The surface that the binder covers on its target, a bacterial histidinol-phosphatase, is a patch of loops bordered by helices and strands. It mixes nonpolar side chains with charged groups and exposed backbone. The binder is a nanobody of 125 residues. Every structure and outcome described here is computed, and none comes from a measurement.

Target sequence: MINPKSDGHVHTRLCHHATGEMEEYVVAAIAKELEELIFLEHLECGIRYREATWLTEDDFAAYHCEGQRLQQVYGDRLRIGLGVEVGYNPRQAAEIIEFLQRYTWDRVGISFHYYEIDGHHYNVVSRRKANLDPLGKQGVERVISDYFATLLEAVEVLPGTVLCHLDAVLRHHPEVHFAGAHRRQITEIFQAMLEKGMALEVNTSGFSHRGEQYPAREILEEAIALGVPLVAGSDAHRPSEVGRHFERLP

Starting nanobody: QVQLQESGGGLVQPGGSLRLSCAASGLIVFIRFMGWFRQAPGKEREFVAMIRRASGRTDYADSVKGRFTISRDNGKNTVYLQMDSLKPEDTAVYYCAAGNGEYSTLTSEELYRSWGQGTQVTVSS

Modelled complex:
């Protein structure tokens, strides 16, 4: 059963794409009467993209230091977890694992954000034409198929504990559609997750982006039928988004 | 990929104490929780205690509550089981175990994917 008092996926200004200090998120979580807040900051390795919207090594050191301080200060009012959202790059699996070994994590979230075309990477969840146009030229069906294949590899290879926003691929592309073959790939991912004891994230940012959570209702119902555990995440990028849409959790 | 090495077992009188240690090595990031199980001769292996590496939250079998304490030192990738007020019924091979995943209850042995070789604890007058 999903816990509506736990927001397991928030970012901070450290990822260079969100606003607010870590403490502001903690205060917001307490104000929303949450019992648990888990930060899940971006790790991307070997990505050639127009801008770095992820934490550096120095950023992660600061993140852990401040996170431990907040755990000490607020620990009897809110359980605070320090996690990571891994953007899997199949060319960098060993490097990702090596980095992850440097810290003890409350959560290791698995995502795939950057699709490689001719040595350059494009963000598969972006609304920018600079991403959508090259991805569309590769073929929407092909990009989706590669996305799910890459997620399956990440589940098998990485020490993930949660699969983040499963069906967010090309969420802003007008032609996005999951064929029968894609649905079979999703089933394989769920089976691999069960083998690994992973949970599926019900990501409420989807209500803001497309009118329903990630994953879509039909996919979520399949996960439940297979016995995949569920966790909630807001994917907050500002303190006011902590716990957003949690009244709509299944 | 992950190796677990127990130490600290031995022979002790009823009412005595022992401290077990379990050092983890290899790909430590694949370990989210660690615990102890025990198996007495002719009996099935049973849960004793567990600890979550990141949060430090613990759980204990009813038969050992108040007598056994599990703790961790993440800097050494080691967990400890302090066993006090030992009874003859505590005689068993004690196994360290480790696992990964998002589970609410960690008392079932099938959730633990890595196991040590075991260390004998004998409580006898």
């Amino acid at each position: 059963m999903i816990n509506p008092k736990s927001d397991g996926h928030v970012h901070t200004r450290l990822c260079h794409h969100a606003t607010g200090e870590m403490e502001e998120y903690v205060v917001a979580a307490i104000a929303k009467e949450l019992e648990e807040l888990i930060f899940l900051e971006h790790l991307e390795c070997g990505i050639r993209y127009r801008e770095a919207t992820w934490l550096t090594e120095d950023d992660f050191a600061a993140y852990h230091c401040e996170g431990q301080r907040l755990q000490q200060v607020y620990g009897d009012r809110l359980r605070i977890g320090l996690g990571v959202e891994v953007g899997y790059n199949p060319r960098q699996a060993a490097e990702i694992i090596e980095f992850l070994q440097r810290y003890t994590w409350d959560r290791v979230g698995i995502s795939f954000h950057y699709y490689e075309i001719d040595g350059h990477h494009y963000n598969v969840v972006s609304r920018r034409k600079a991403n959508l146009d090259p991805l569309g030229k590769q073929g929407v069906e092909r990009v989706i198929s590669d996305y799910f294949a890459t997620l399956l590899e990440a589940v098998e290879v990485l020490p993930g504990t949660v699969l983040c926003h499963l069906d967010a691929v090309l969420r802003h592309h007008p032609e996005v559609h999951f064929a029968g073959a894609h649905r079979r790939q999703i089933t394989e991912i769920f089976q691999a997750m069960l083998e690994k004891g992973m949970a599926l994230e019900v990501n409420t940012s989807g209500f803001s982006h497309r009118g329903e959570q990630y994953p879509a209702r039909e996919i979520l119902e399949e996960a439940i039928a297979l016995g995949v555990p569920l966790v909630a995440g807001s994917d907050a990028h500002r303190p006011s988004e902590v716990g957003r849409h949690f009244e709509r959790l299944p | 990929q992950v190796q677990l090495q127990e130490s600290g077992g031995g022979l002790v009188q009823p009412g005595g104490s022992l401290r077990l240690s379990c050092a983890a090595s290899g790909l430590i990031v694949f370990i989210r929780f660690m615990g102890w199980f025990r198996q007495a001769p002719g009996k099935e292996r049973e849960f004793v205690a567990m600890i979550r590496r990141a949060s430090g939250r613990t759980d204990y079998a009813d038969s050992v509550k108040g007598r056994f304490t599990i703790s961790r030192d993440n800097g050494k990738n080691t967990v400890y089981l302090q066993m006090d007020s030992l009874k003859p019924e505590d005689t068993a091979v004690y196994y360290c175990a480790a696992g990964n995943g998002e589970y609410s209850t960690l008392t079932s042995e099938e959730l633990y994917r890595s196991w040590g070789q075991g260390t004998q604890v004998t409580v006898s007058s």

Numbering is sequential along each chain and follows no antibody scheme. In the starting model, V29 and F30 of the binder's CDR1 lie on a largely nonpolar patch formed by target I97, L100, Q101, L158 and P159. CDR2 rests against target D106 and R79, and E102 in CDR3 forms a salt bridge with target R107. Each step makes one mutation in the working design, the best nanobody so far, and is compared with it.

Step 1 changes G to A at position 101, in CDR3, and computed binding goes up. The glycine only grazes target T161, K196 and G197, whereas the alanine settles against G197. Binder Y103 also gains contact with target P229, although binder V29 loses its backbone hydrogen bond to target Q101. The added methyl group may fill a small gap or steady the loop. A101 enters the working design.

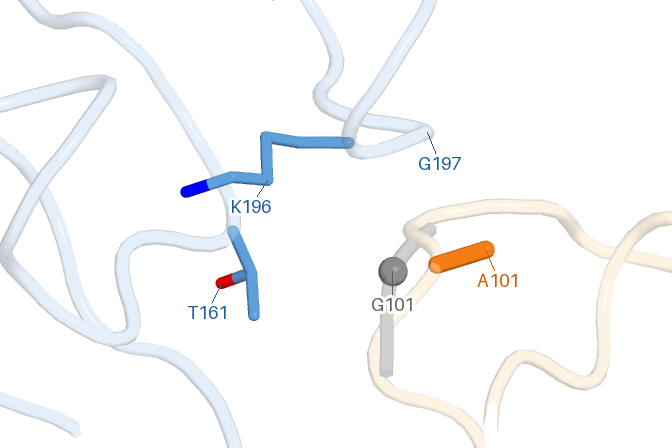
G to A at position 101, with the old side chain in gray, the new one in orange, and target T161, K196 and G197 in blue. These views use one predicted model apiece and draw its polar contacts as dashes; a bond that most other predictions lack is treated as absent in the text.

Step 2, V to P at position 29 in CDR1, is strongly disfavored by the calculation. Valine sits against target L100, Q101 and P159, but with proline the nanobody cannot be placed reliably. Proline restricts the backbone and removes its amide hydrogen, so it may distort the loop that meets this patch. V29 stays.

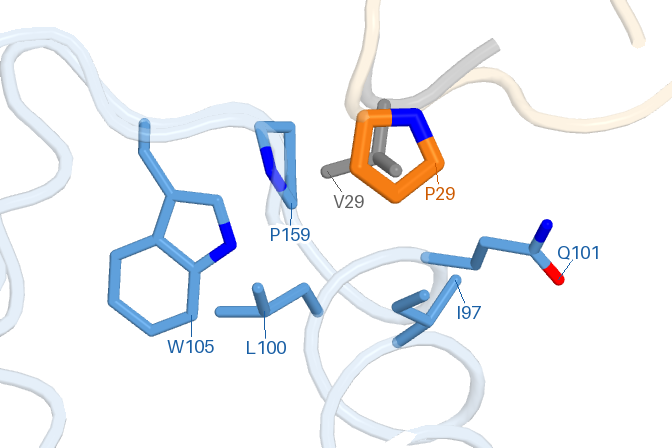
V to P at position 29, with target I97, L100, Q101, W105 and P159.

Step 3 changes E to D at position 102, in CDR3, and computed binding drops sharply. Besides pairing with target R107, glutamate hydrogen-bonds to T161, lies against T161, V162 and A199, and makes a backbone-to-backbone hydrogen bond with G197. Aspartate keeps the salt bridge and still touches T161 and V162, but loses the hydrogen bonds and the A199 contact. Since the charge is the same, the reach of glutamate's extra methylene appears to matter. E102 is retained.

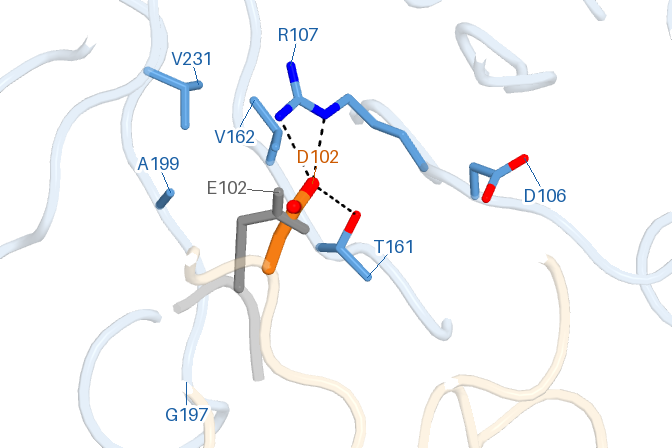
E to D at position 102, with target residues including R107, T161, V162, G197 and A199.

In step 4, V to F at position 29, the calculation strongly disfavors the mutation. Valine's fit against target L100, Q101 and P159 gives way to a complex with no dependable arrangement. An aromatic ring is plausibly too bulky for the space, though there are no new contacts to confirm this.

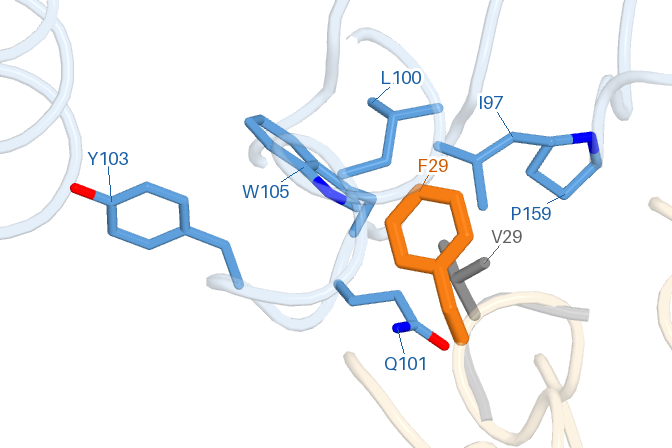
V to F at position 29, laid onto the earlier design's pose near target L100, Q101, W105 and P159.

Step 5 changes V to I at position 29, and computed binding goes down. Isoleucine touches the same target residues as valine, L100, Q101 and P159, while binder E102 loses its hydrogen bond to target T161. The extra carbon finds no new partner and may shift how the nanobody sits. The penalty is smaller than for proline or phenylalanine, consistent with a site suited to a compact branched side chain. The working design keeps valine.

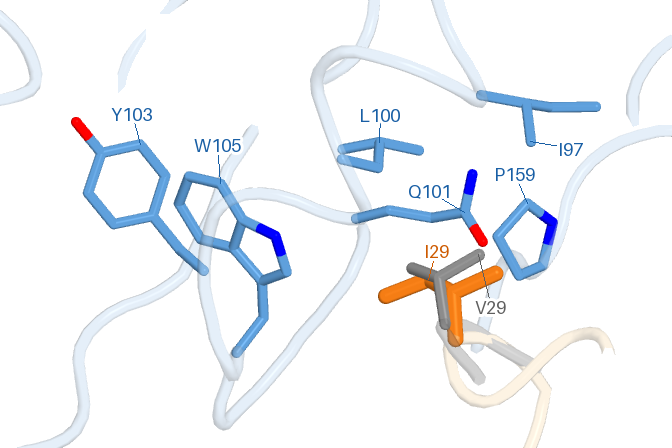
V to I at position 29, with target residues including L100, Q101 and P159.

Step 6, R to S at position 53 in CDR2, sends computed binding far down. Arginine only brushes target T104, yet the serine variant has no trustworthy docked position. So light a contact does not explain so large a loss. R53 stays.

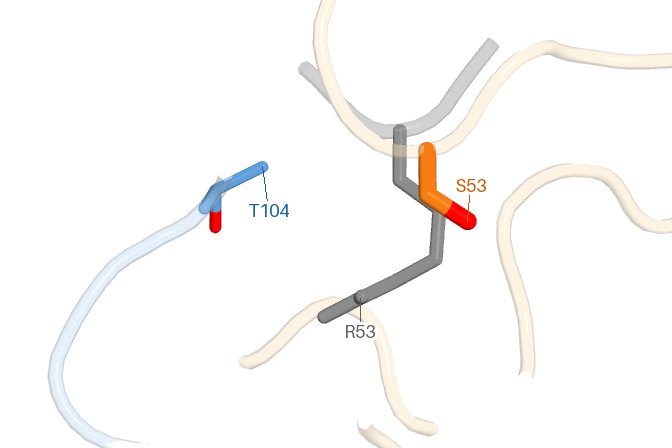
R to S at position 53, beside target T104.

Step 7 changes N to L at position 100, in CDR3, and is heavily disfavored by the calculation. Asparagine hydrogen-bonds to the backbone of target P159, and with leucine the model finds no convincing binding mode. Leucine is similar in size but its side chain cannot donate a hydrogen bond, which may leave a target carbonyl without a partner. The mutation is dropped.

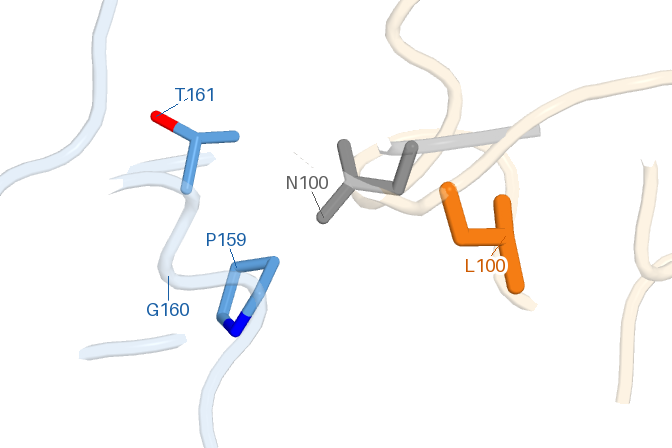
N to L at position 100, laid onto the earlier design's pose with target P159, G160 and T161.

Step 8 changes R to N at position 32, in CDR1, and computed binding rises sharply. Arginine hydrogen-bonds to the backbone of target D106 and leans on T161, while asparagine merely skims T161. Elsewhere, binder V29 regains its backbone hydrogen bond to target Q101. The contacts account poorly for a gain this large. One possibility is that the long, charged arginine is costly to accommodate, and that a shorter neutral residue lets CDR1 seat better. N32 joins A101 in the working design.

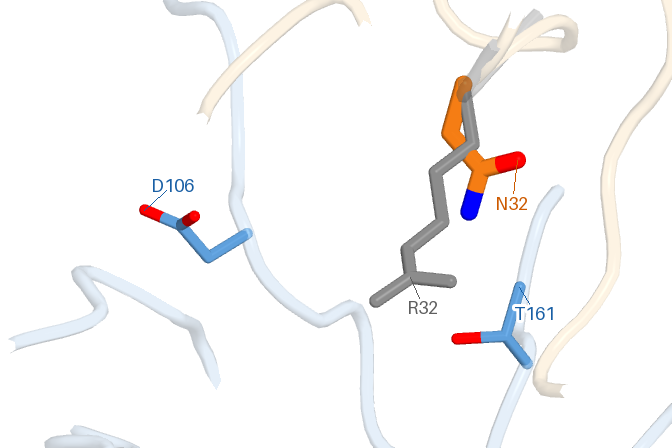
R to N at position 32, with target D106 and T161.

With step 9, I to G at position 28 in CDR1, computed binding falls steeply. Isoleucine hydrogen-bonds through its backbone to target Q101. Glycine could in principle do the same, but the variant's placement on the target is uncertain. A branched side chain may be holding the backbone in a useful shape that flexible glycine fails to maintain. I28 remains.

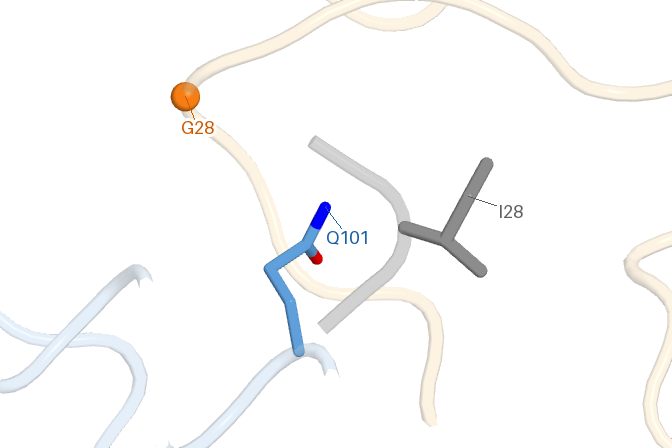
I to G at position 28, laid onto the earlier design's pose beside target Q101.

Step 10, N to Q at position 100, is strongly disfavored by the calculation. Glutamine keeps the hydrogen bond to the backbone of target P159, adds one to that of G160, and presses against P159. Binder R57 gains a salt bridge with target E36, but binder E102 loses its hydrogen bond to target T161. The longer side chain may push CDR3 out of its preferred position, although the contacts alone would not suggest such a loss. N100 stays.

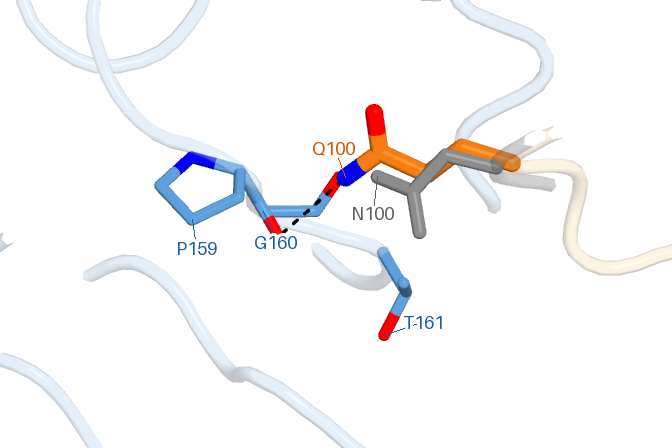
N to Q at position 100, with target P159, G160 and T161.

Step 11 changes N to D at position 100, and computed binding goes down by a wide margin. No reliable complex emerges. Aspartate has nearly the shape of asparagine, but would face the backbone of target P159 with a negative charge in place of a hydrogen-bond donor. Taken with leucine and glutamine, this suggests that the position needs both a donor and a short reach.

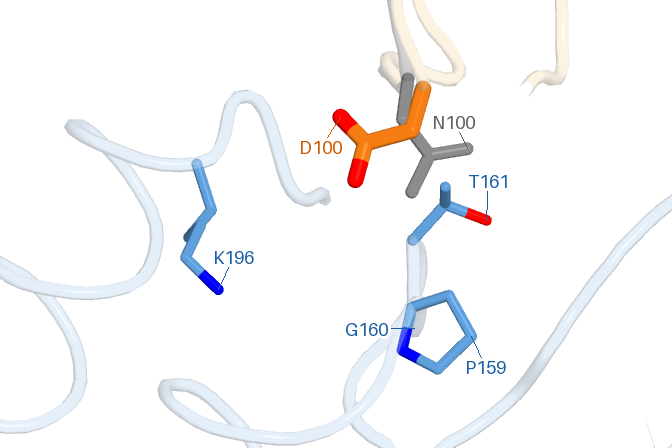
N to D at position 100, laid onto the earlier design's pose with target P159, G160, T161 and K196.

In step 12, L to D at position 27 in CDR1, computed binding drops a long way. Leucine lightly touches target I97 and Q101, whereas aspartate makes no lasting contact. Its binder neighbors I28 and V29 both lose their backbone hydrogen bonds to target Q101. The leucine may therefore help position this stretch of the loop, and the working design keeps it.

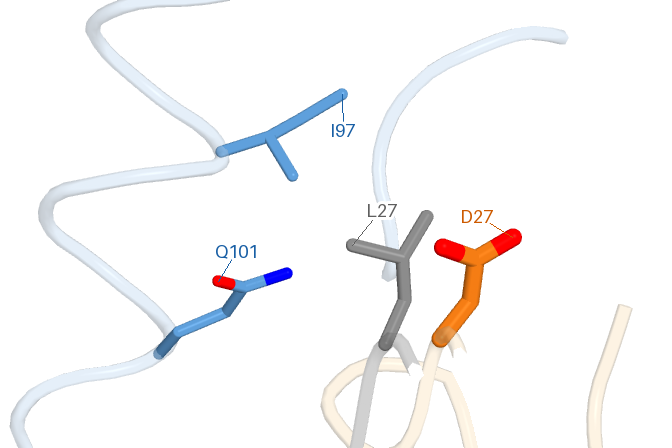
L to D at position 27, with target I97 and Q101.

Step 13 changes A to N at position 54, in CDR2, and the calculation disfavors it strongly. Alanine simply rests on target D106. Asparagine hydrogen-bonds to target T104 and D106 and lies against both, as well as W105. These added contacts do not explain the result. Stripping water from the amide, or making room for it, may cost more than the new bonds return. A54 is retained.

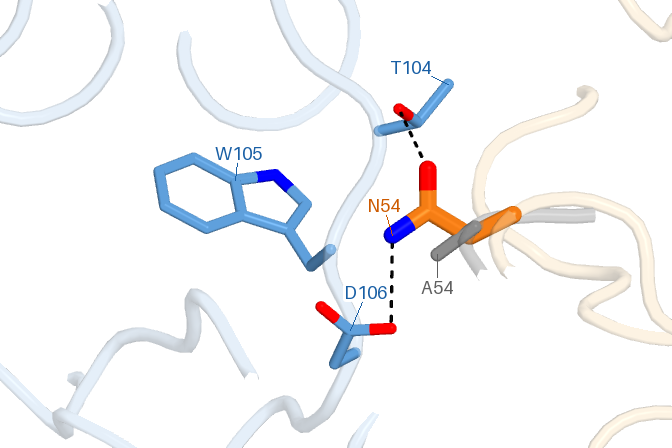
A to N at position 54, with target T104, W105 and D106.

Step 14, Y to R at position 103 in CDR3, is favored by the calculation. Arginine keeps tyrosine's contacts with target G197 and P229 and adds a hydrogen bond to the G197 backbone. Binder E102 now reaches target V231 and gives up its hydrogen bond to T161, so that bond is evidently dispensable here. Arginine probably suits the site because its long stem can lie along the surface while it offers donors to an exposed carbonyl. R103 is carried forward.

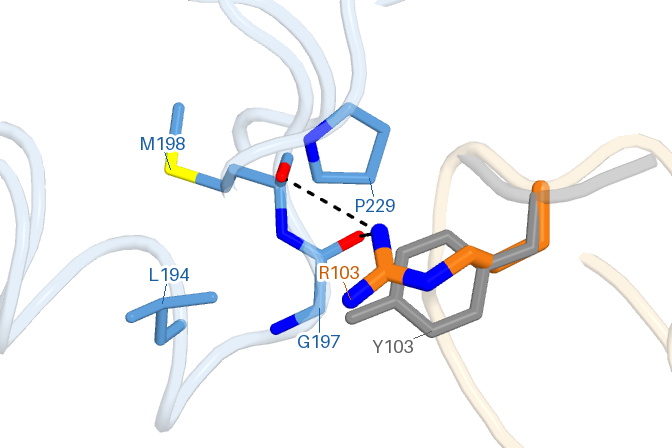
Y to R at position 103, with target L194, G197, M198 and P229.

Step 15 changes A to L at position 101, and computed binding goes down steeply. Alanine fits against target G197, while the leucine variant cannot be docked with any certainty. As alanine also outperforms glycine, the space seems to hold a methyl group but not a much larger side chain. A101 stays.

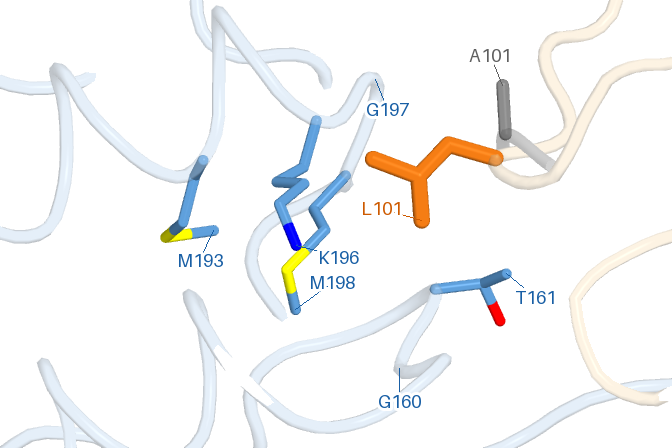
A to L at position 101, laid onto the earlier design's pose near target G160, T161, K196 and G197.

Step 16, R to V at position 103, is disfavored by the calculation. Valine loses arginine's hydrogen bond and contact with target G197 and only just reaches P229. Binder E102 recovers its hydrogen bond to target T161 but leaves V231. Valine is probably too short to span the surface that tyrosine and arginine both cover, and R103 is kept.

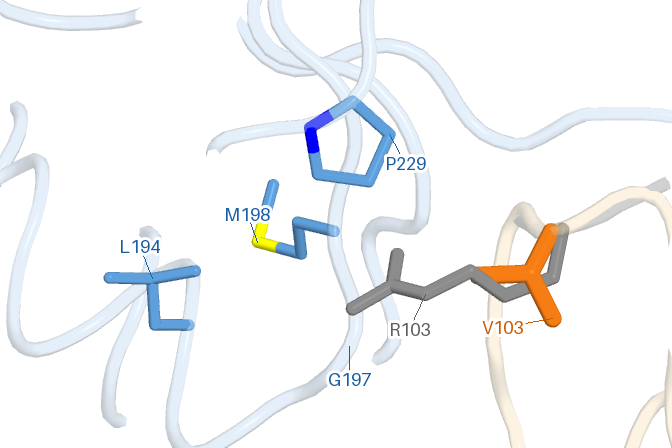
R to V at position 103, with target L194, G197, M198 and P229.

The best design overall carries R to N at position 32, G to A at position 101 and Y to R at position 103. Its computed binding is far above that of the start, and its interface is predicted with confidence.

Final nanobody: QVQLQESGGGLVQPGGSLRLSCAASGLIVFINFMGWFRQAPGKEREFVAMIRRASGRTDYADSVKGRFTISRDNGKNTVYLQMDSLKPEDTAVYYCAAGNAERSTLTSEELYRSWGQGTQVTVSS

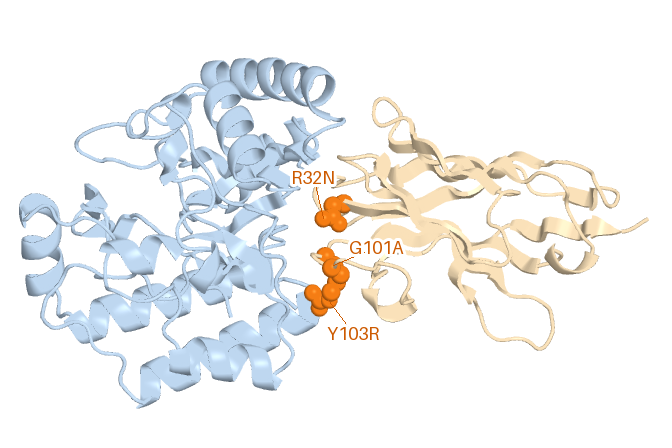
The whole final complex, with the target in pale blue, the binder in pale orange and the side chains that differ from the start as orange spheres.

Against this target, the predictions favor an interface carried by nonpolar contacts from CDR1 and a closely fitted CDR3. Binder V29 and F30 cover the patch around target I97, L100 and P159, with valine preferred over every replacement tried and F30 untested. In CDR3, they favor a short neutral amide at 100 for the backbone of target P159, a methyl group at 101 against G197, a full-length glutamate at 102 paired with R107, and a long hydrogen-bond donor at 103 across G197 and P229. Asparagine is preferred to arginine at binder position 32, and alanine to asparagine at 54.

The predictions argue against added bulk at binder positions 29, 54 and 101, proline at 29, and shorter side chains at 102 and 103. They also favor keeping binder L27, I28 and R53, whose side chains seem to matter despite touching the target little. Extra hydrogen bonds alone are a poor guide on this surface, where computed binding appears to depend more on each side chain fitting the space available.